Mutations in an antibody Fv modelled against a Pseudomonas DUF6508 protein

The Fv covers a surface of helices and loops on a DUF6508 domain-containing protein from Pseudomonas, where aromatic and small nonpolar side chains lie among charged ones. All structures and outcomes here are computed rather than measured, with each mutation judged from a predicted complex.

Target: MGFLKRVKGLFAKPEVAAQAWPGPAEIDELLAYLPLLYPGGGAIRTSEVHGDNPWPVYVPVVTDFFAVLARDCWQDLGYSIEAGHVVRDDPARLDHADLAQLRSQLTYCCRGERFCDGHWRAMIEQGHVLRILQRLEQLR

Starting Fv: VH: QVQLVQSGAEVKKPGSSVKVSCKASGYLFFLYDISWVRQAPGQGLEWIGGIDPLEGDTNYNAKFQGRVTITVDKSTTTAYMELSSLRSEDTAVYFCARGKYHGGYYLMNVWGQGTTVTVSS VL: DIQMTQSPSSLSASVGDRVTITCKASQSISSYLAWYQQKPGKAPKFLIYAASTRFSGVPDRFSGSGSGTDFTLTISSLQPEDFATYFCQQTYDLPLTFGQGTKLEIK

The predicted pose of the binder on its target:
């Protein structure tokens, strides 16, 4: 993202406020994607390349998964892209993550595609989404 | 098919407000910005403001700050622009446009058909 | 605000002509410049971004060049469907701003 000042300086950040929070039903809904994204433990093929579109076209299960994450209960309004990078680059930090930390990382996974074509593919194929969902399953 | 479909023409009196809708379809609404741009008769294009529909972050052209509100409804994939305290010089065609970040560039590559707002007494 | 100034304001040309439209920014915008075509009663059509990158489906006769403050749109062999108004737009900083337009008319 070679235009950090444009992105950070262009949008007003929301005030910190009481946010919707995922309950057991929302957690179950999200965890239902674990076997769909990782059948047999390996990542599915996430996207296709089409000649008319300069960015990836994601398969429906991927777009459905991130549409769930776009709901208010999963969006961490206070997330930091820099903090997201730290956990992505040191996934052992997820071994003891609580729900708030997992929610922040899911927001990082969801939001990154807006700025970087293929971010969703990377998060799924590199196993970052897998590790987050496995930890979330442990916390149930 | 990627599409932005706007609400119909409006005739308004000075001092009133107008709220224009922009229904998005055929793409993941939360991944793209919505910008609003207007064009007075015979004139150029003027950016009003934009919104990130996932976080709700907005930015407004200072010319309209205090008179404009841009919102989204994620459940209906619809953006709204409300302009208050209307004057005759607000008579224009109002467009919504989708904003995409690609390779560090901001692309406004999909546009609504436009909504004519006429302000007259 | 970054002011975008286009030249000429209008231009008469014949089918087959090579035409050049310029756009000048009031400060450096690197390559954060886009070009649009607009026909009467229609929304703008996205042509070029990053000063010189044609978007999908835009004919090869459209080319863009420039960096910093001075930018050019060139149509190498004008077709009947190219008679329209052309706008440049900077995407370097907010507010996003457009040039005043160049109306390209049939001679």
């Amino acid at each position: 993202m070679g235009f950090l000042k444009r992105v950070k300086g262009l949008f007003a950040k929301p005030e910190v406020a009481a946010q919707a929070w995922p309950g057991p039903a929302e957690i179950d809904e999200l965890l239902a994607y674990l076997p769909l994204l990782y059948p047999g433990g390996g990542a599915i093929r996430t996207s296709e390349v089409h000649g008319d579109n300069p960015w990836p076209v994601y398969v429906p299960v991927v777009t459905d998964f991130f549409a769930v994450l776009a709901r208010d209960c999963w969006q961490d309004l206070g997330y930091s892209i820099e903090a997201g990078h730290v956990v992505r680059d040191d996934p052992a930090r997820l071994d003891h993550a609580d729900l708030a930390q997992l929610r922040s990382q899911l927001t990082y996974c969801c939001r990154g595609e807006r700025f970087c074509d293929g971010h969703w593919r990377a998060m799924i194929e590199q196993g970052h989404v897998l590790r987050i969902l496995q930890r979330l399953e442990q916390l149930r | 098919q990627v599409q932005l479909v706007q609400s119909g023409a409006e005739v308004k009196k000075p001092g009133s407000s107008v709220k224009v809708s922009c229904k998005a379809s055929g793409y993941l609404f939360f991944l793209y910005d919505i910008s609003w741009v207007r064009q007075a008769p015979g004139q150029g294009l003027e950016w009003i403001g934009g919104i990130d529909p996932l976080e709700g972050d907005t930015n407004y052209n200072a010319k309209f700050q205090g008179r404009v509100t841009i919102t989204v409804d994620k459940s209906t994939t619809t953006a709204y622009m409300e302009l208050s305290s209307l004057r005759s010089e607000d008579t224009a065609v109002y467009f919504c446009a989708r904003g995409k970040y690609h390779g560090g560039y901001y692309l406004m590559n999909v546009w609504g058909q436009g909504t004519t707002v006429t302000v007259s007494s | 605000d970054i002011q975008m100034t286009q030249s000429p304001s209008s231009l008469s040309a014949s089918v087959g002509d090579r035409v050049t439209i310029t756009c000048k920014a009031s400060q450096s915008i690197s390559s954060y410049l886009a070009w649009y075509q607009q026909k009467p009663g229609k929304a703008p059509k996205f042509l070029i971004y990053a000063a010189s990158t044609r978007f999908s489906g835009v004919p090869d006769r459209f080319s863009g060049s420039g960096s910093g403050t001075d930018f050019t749109l060139t149509i190498s062999s004008l077709q009947p469907e190219d008679f329209a108004t052309y706008f440049c737009q900077q995407t370097y900083d907010l507010p996003l701003t457009f040039g005043q337009g160049t109306k390209l008319e049939i001679k």

H: and L: mark the binder's heavy and light chains, and target residues have no prefix. Numbering is sequential along each chain.

(1) H:G56->A, in CDR-H2, leaves predicted binding essentially unchanged. Neither glycine nor alanine makes a persistent contact with the target, so the added methyl group apparently has nothing to engage. The starting design is kept.

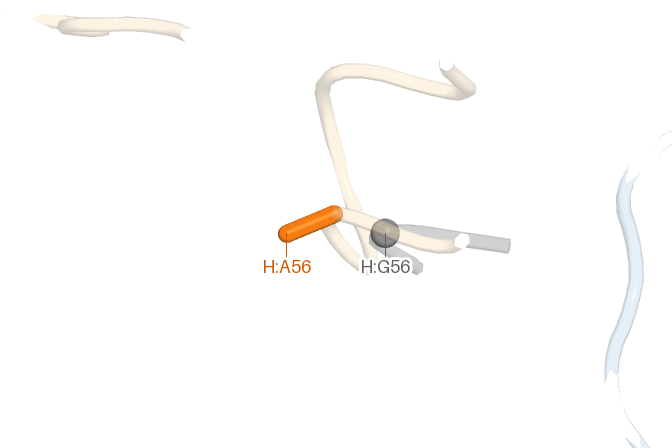
H:G56->A, with no target residue near enough to draw; close-ups show the old side chain in gray, the new in orange and target residues in blue. Only one of the repeated predictions is pictured each time, with dashes for its possible hydrogen bonds; the text counts only contacts that most of the models share.

(2) With H:Y101->F, in CDR-H3, predicted binding is improved. Tyrosine lies against R114 and F115; phenylalanine keeps both and adds F3, L4 and V7. Removing the hydroxyl probably lets the ring settle among these nonpolar residues without burying a polar group. The mutation is carried forward.

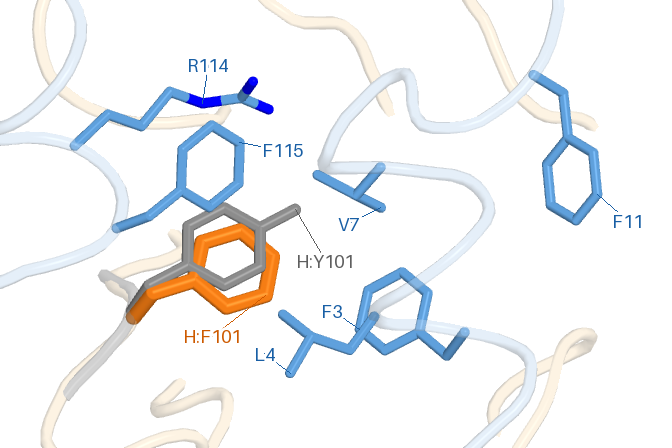
H:Y101->F among F3, L4, V7, F11, R114 and F115.

(3) H:L54->Y/H:Y106->V/L:T91->F greatly reduces predicted binding and is discarded. The Fv shifts on the target. In CDR-H2, H:Y54 keeps the leucine's partners A70, Q75 and R111 and adds L77. In CDR-H3, H:V106 still meets F3, while L:F91 in CDR-L3 loses the threonine's marginal contact with it. H:K100 also leaves W55. No single mutation can be blamed.

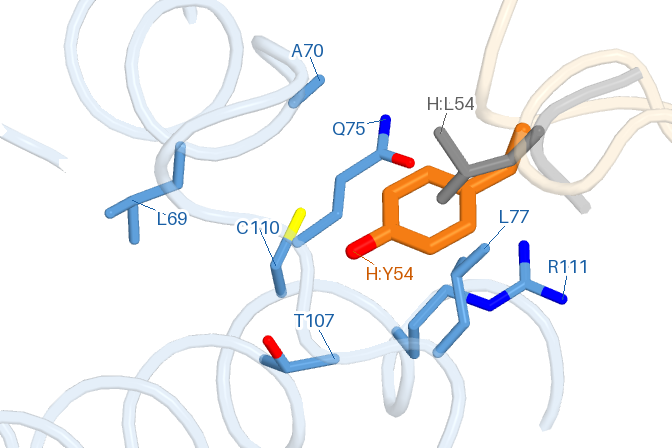
H:L54->Y with nearby residues including A70, Q75, L77 and R111.

(4) Lengthening a CDR-H2 acid by H:D52->E improves predicted binding, giving the best design so far. Aspartate forms salt bridges with R111 and R114, whereas glutamate only rests against R114. These contacts do not explain the gain.

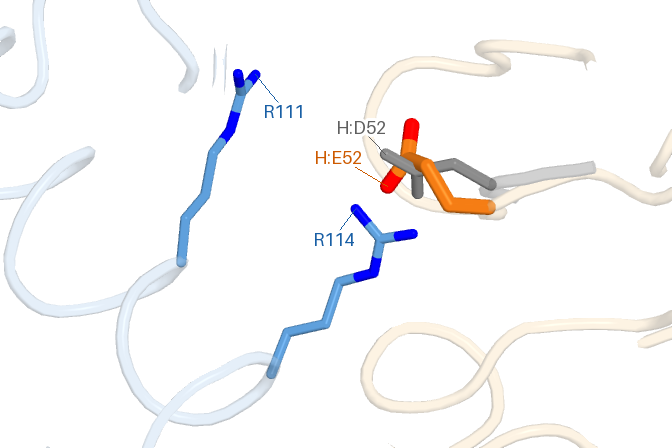
H:D52->E beside R111 and R114.

(5) For H:L31->K, in CDR-H1, predicted binding is reduced. Leucine contacts E113 and W120; lysine forms a salt bridge with E113 but gives up W120. In this setting the ion pair seems not to repay the lost nonpolar contact and the cost of desolvating a charge. Leucine stays.

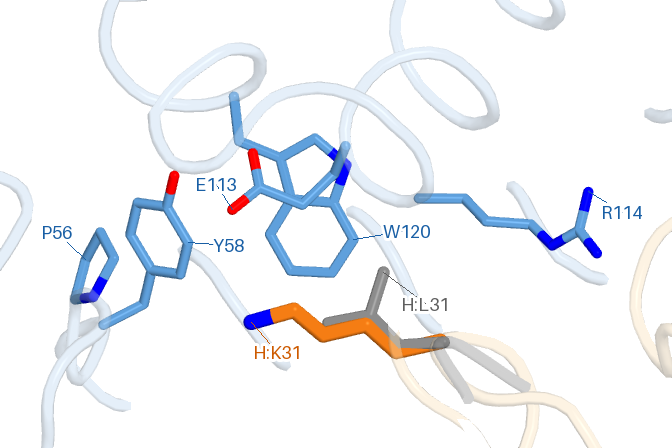
H:L31->K with P56, Y58, E113, R114 and W120.

(6) H:H102->W/H:N109->V/L:S56->Y sharply reduces predicted binding and is not kept. Beforehand, H:H102 in CDR-H3 sits against P54 and W55 and hydrogen-bonds to D117, H:N109 grazes W55, and L:S56 in CDR-L2 bonds to the D52 backbone. The mutant cannot be placed reliably, so its contacts are unknown. Bulkier rings may disrupt those hydrogen bonds, but the mutations' effects cannot be separated.

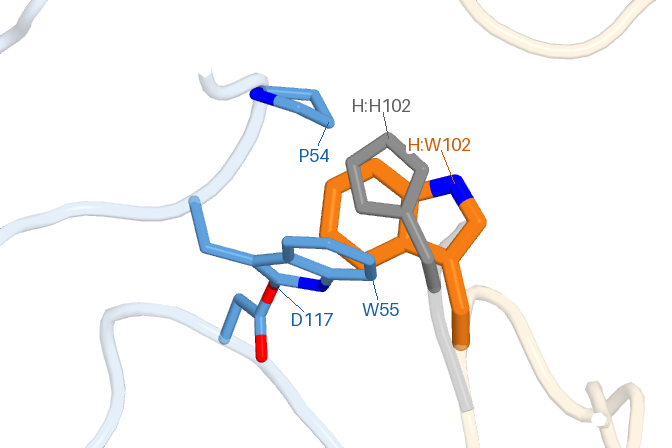
H:H102->W with P54, W55 and D117.

(7) With H:F30->V/H:G56->Q/L:F55->H, predicted binding is reduced, and the set is dropped. H:F30 in CDR-H1 spans F66, A67, A70 and W120, while valine reaches only A70. L:F55 in CDR-L2 covers P54 and W55, while histidine merely brushes W55. H:Q56 gains a faint contact with P14. Lost nonpolar packing at either phenylalanine position could account for the decline.

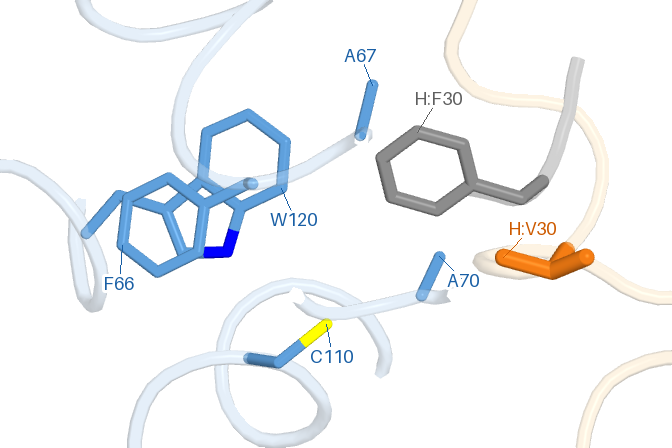
H:F30->V with F66, A67, A70, C110 and W120.

(8) H:Y105->H makes little difference to predicted binding and is not adopted. Although this position is in CDR-H3, neither ring holds a steady contact with the target, which probably explains its tolerance.

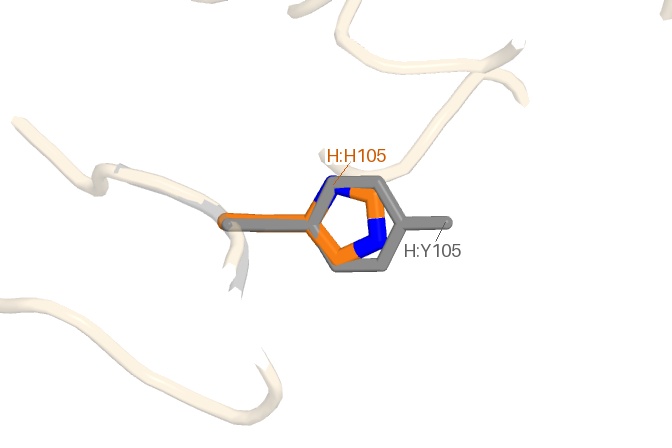
H:Y105->H, with no target residue close enough to be shown.

(9) After H:Y106->F, predicted binding is about the same. Both rings lie against F3, suggesting that the hydroxyl contributes little there. Tyrosine is retained.

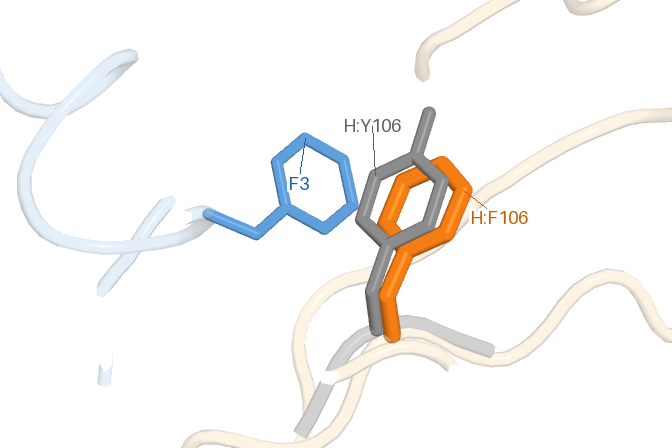
H:Y106->F next to F3.

(10) H:F30->M reduces predicted binding, so phenylalanine stays. Methionine keeps F66, A70 and W120 and trades A67 for C110. Elsewhere, the H:Y32 hydrogen bond to W55 disappears, as does packing of L:S56 on D52 and L:L94 on R6. A flexible chain may brace the loop less well than a rigid ring, despite reaching similar partners.

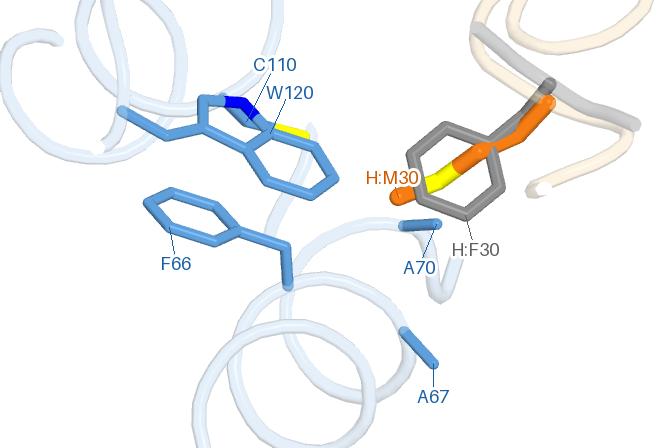
H:F30->M with F66, A67, A70, C110 and W120.

(11) With H:Y106->I, predicted binding is greatly reduced, and the mutation is rejected. Isoleucine loses the tyrosine's contact with F3, the Fv shifts, and H:F101 parts from L4 and V7. Since phenylalanine is tolerated and valine also belongs to a much poorer design, this position appears to prefer a flat ring to a beta-branched side chain.

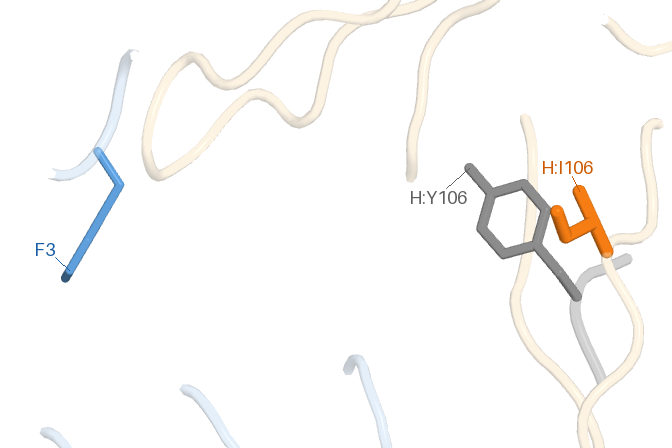
H:Y106->I next to F3.

(12) The CDR-H1 combination H:L28->S/H:L31->K/H:Y32->F improves predicted binding and becomes the best design so far. H:S28 keeps the leucine's contacts with T63 and W120 and adds a hydrogen bond to T63. H:K31 retains E113 and W120, reaches W55 and Y58, bonds to the P56 backbone and forms salt bridges with E113 and D117. H:F32 packs against W55 in place of the tyrosine's hydrogen bond, while H:F30 withdraws from F66 and W120. Unlike in design 5, the lysine has aromatic rings along its chain and several partners for its charge, probably because its changed neighbours let it sit differently.

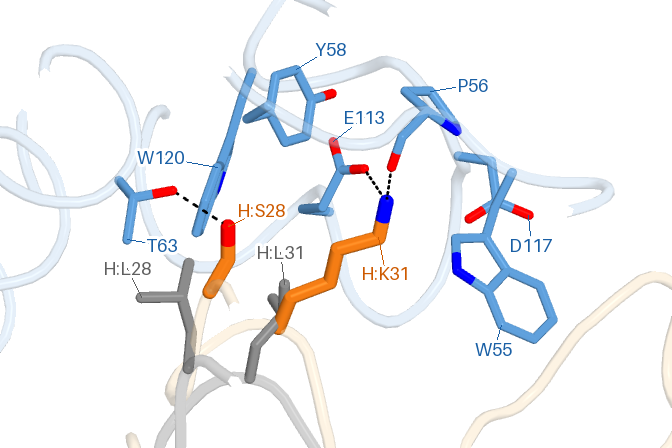
H:L31->K and H:L28->S with W55, P56, Y58, T63, E113, D117 and W120.

(13) H:K31->Y gives reduced predicted binding, and lysine is kept. Tyrosine lies against F66, C110 and W120 and bonds to the F66 backbone, but cannot form the salt bridges with E113 and D117. H:S28 also loses T63, and H:F32 loses W55. The new packing apparently does not replace the lysine's polar network.

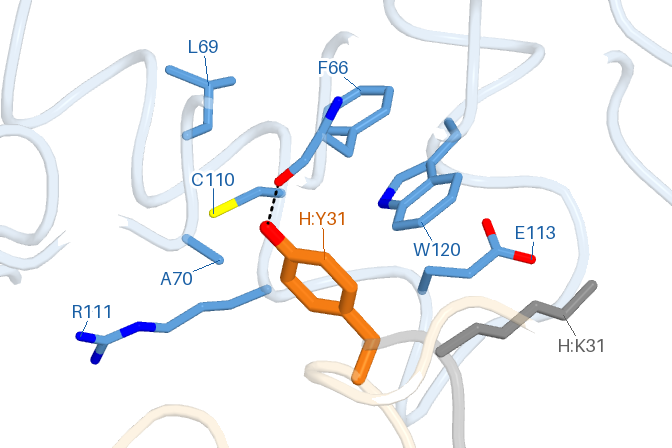
H:K31->Y with nearby residues including F66, C110, E113 and W120.

(14) For H:S28->L/H:E52->D/H:K100->R, predicted binding is strongly reduced; none is carried forward. H:L28 cannot hydrogen-bond to T63 as serine does, and H:D52 regains a salt bridge with R114. In CDR-H3, H:R100 keeps the lysine's W55 contact and D117 salt bridge and adds a bond to the E113 backbone. Meanwhile, H:K31 loses W55, its P56 bond and its E113 salt bridge, which may outweigh those additions.

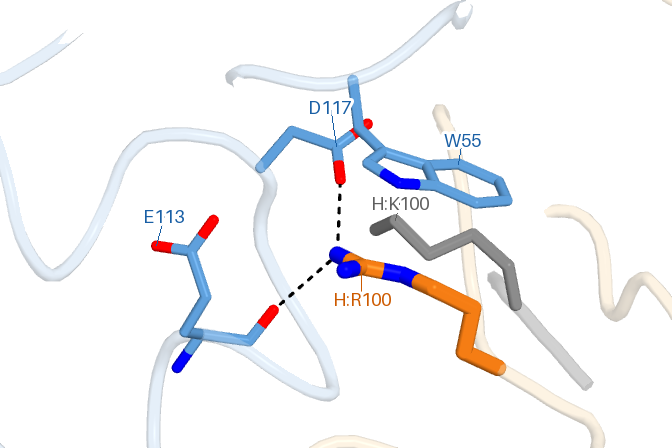
H:K100->R with W55, E113 and D117.

(15) H:S28->L/H:E55->D/L:T91->D reduces predicted binding and is set aside. In CDR-H2, the shorter H:D55 keeps the salt bridge with R111 but not that with K13. L:D91, like threonine, only skims F3. The T63 hydrogen bond is gone and H:K31 again loses partners, casting suspicion on H:S28->L, the mutation shared with design 14.

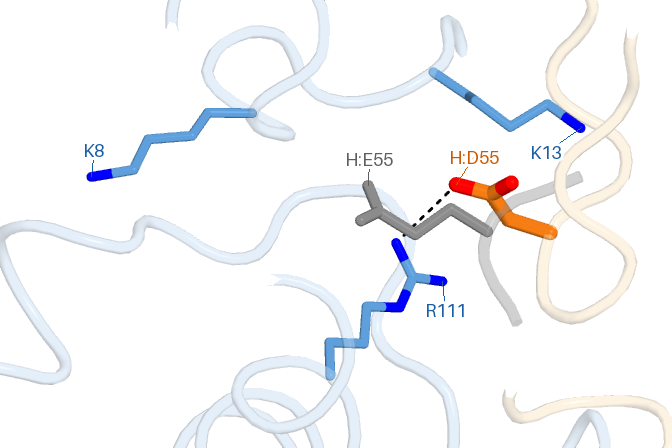
H:E55->D with K8, K13 and R111.

(16) H:S28->L alone greatly reduces predicted binding, so serine remains. Leucine still touches T63 and W120 but lacks the hydrogen bond. H:F30 returns to F66 and W120, while H:K31 loses W55, its P56 bond and its D117 salt bridge. The small, polar serine thus seems to support the loop arrangement that seats the lysine, which also fits the result of design 5.

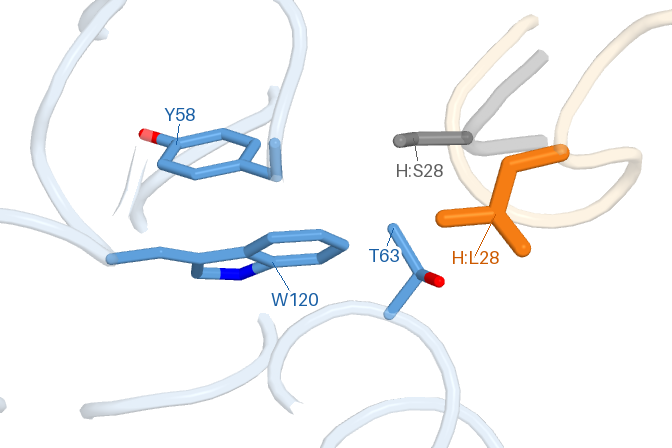
H:S28->L with Y58, T63 and W120.

(17) With H:E55->D alone, predicted binding is effectively unchanged, and glutamate is kept. Its salt bridges with K13 and R111 give way to a glancing contact with R111, and H:D57 loses its pairing with K8. H:E52 gains a salt bridge with R114, which may compensate; alternatively, the lost ion pairs may contribute little.

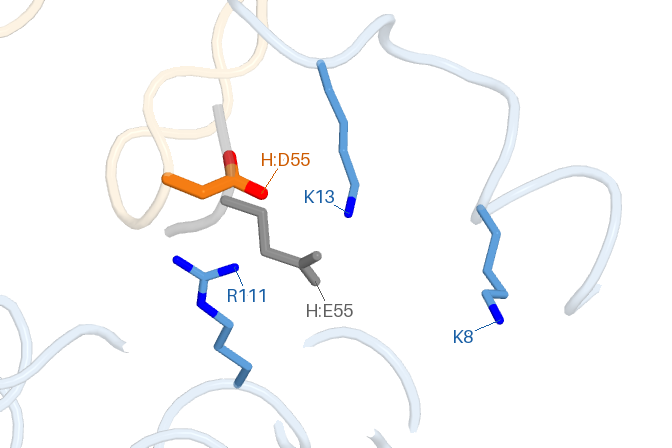
H:E55->D near K8, K13 and R111.

The best design overall is design 12, carrying H:L28->S/H:L31->K/H:Y32->F/H:D52->E/H:Y101->F. Its predicted binding is greatly improved over the start, and its interface is modelled with confidence.

Final Fv: VH: QVQLVQSGAEVKKPGSSVKVSCKASGYSFFKFDISWVRQAPGQGLEWIGGIEPLEGDTNYNAKFQGRVTITVDKSTTTAYMELSSLRSEDTAVYFCARGKFHGGYYLMNVWGQGTTVTVSS VL: DIQMTQSPSSLSASVGDRVTITCKASQSISSYLAWYQQKPGKAPKFLIYAASTRFSGVPDRFSGSGSGTDFTLTISSLQPEDFATYFCQQTYDLPLTFGQGTKLEIK

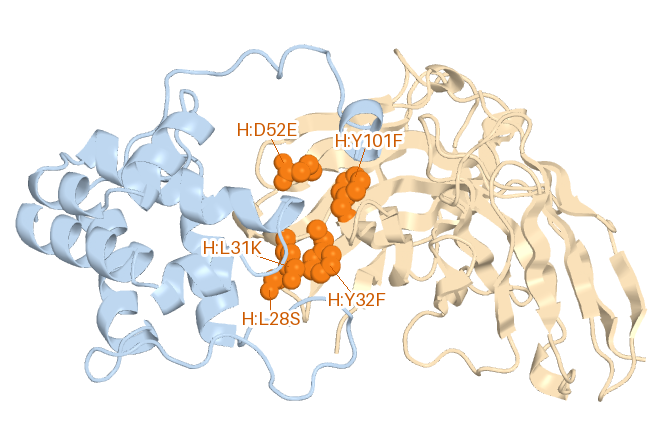
The whole final complex, with the target pale blue, the binder pale orange and side chains that differ from the start as orange spheres.

Against this target, the predictions favor a CDR-H1 in which H:K31 reaches E113 and D117 among W55, Y58 and W120, supported by the small hydrogen-bonding H:S28 at T63. H:F32 accompanies them, though its own contribution is untested. Aromatic rings suit the nonpolar patches: H:F30 at A67 and A70, the hydroxyl-free H:F101 at F3 and L4, and H:Y106 or H:F106 at F3. CDR-H2 presents acids to the basic patch around R111 and R114, with H:E52 preferred over aspartate and H:E55 tolerating it. H:K100, H:H102 and L:F55 complete the cover of W55, although none is varied alone. The predictions disfavor H:L28 alongside H:K31, tyrosine in place of that lysine, and nonaromatic replacements for H:F30 or H:Y106.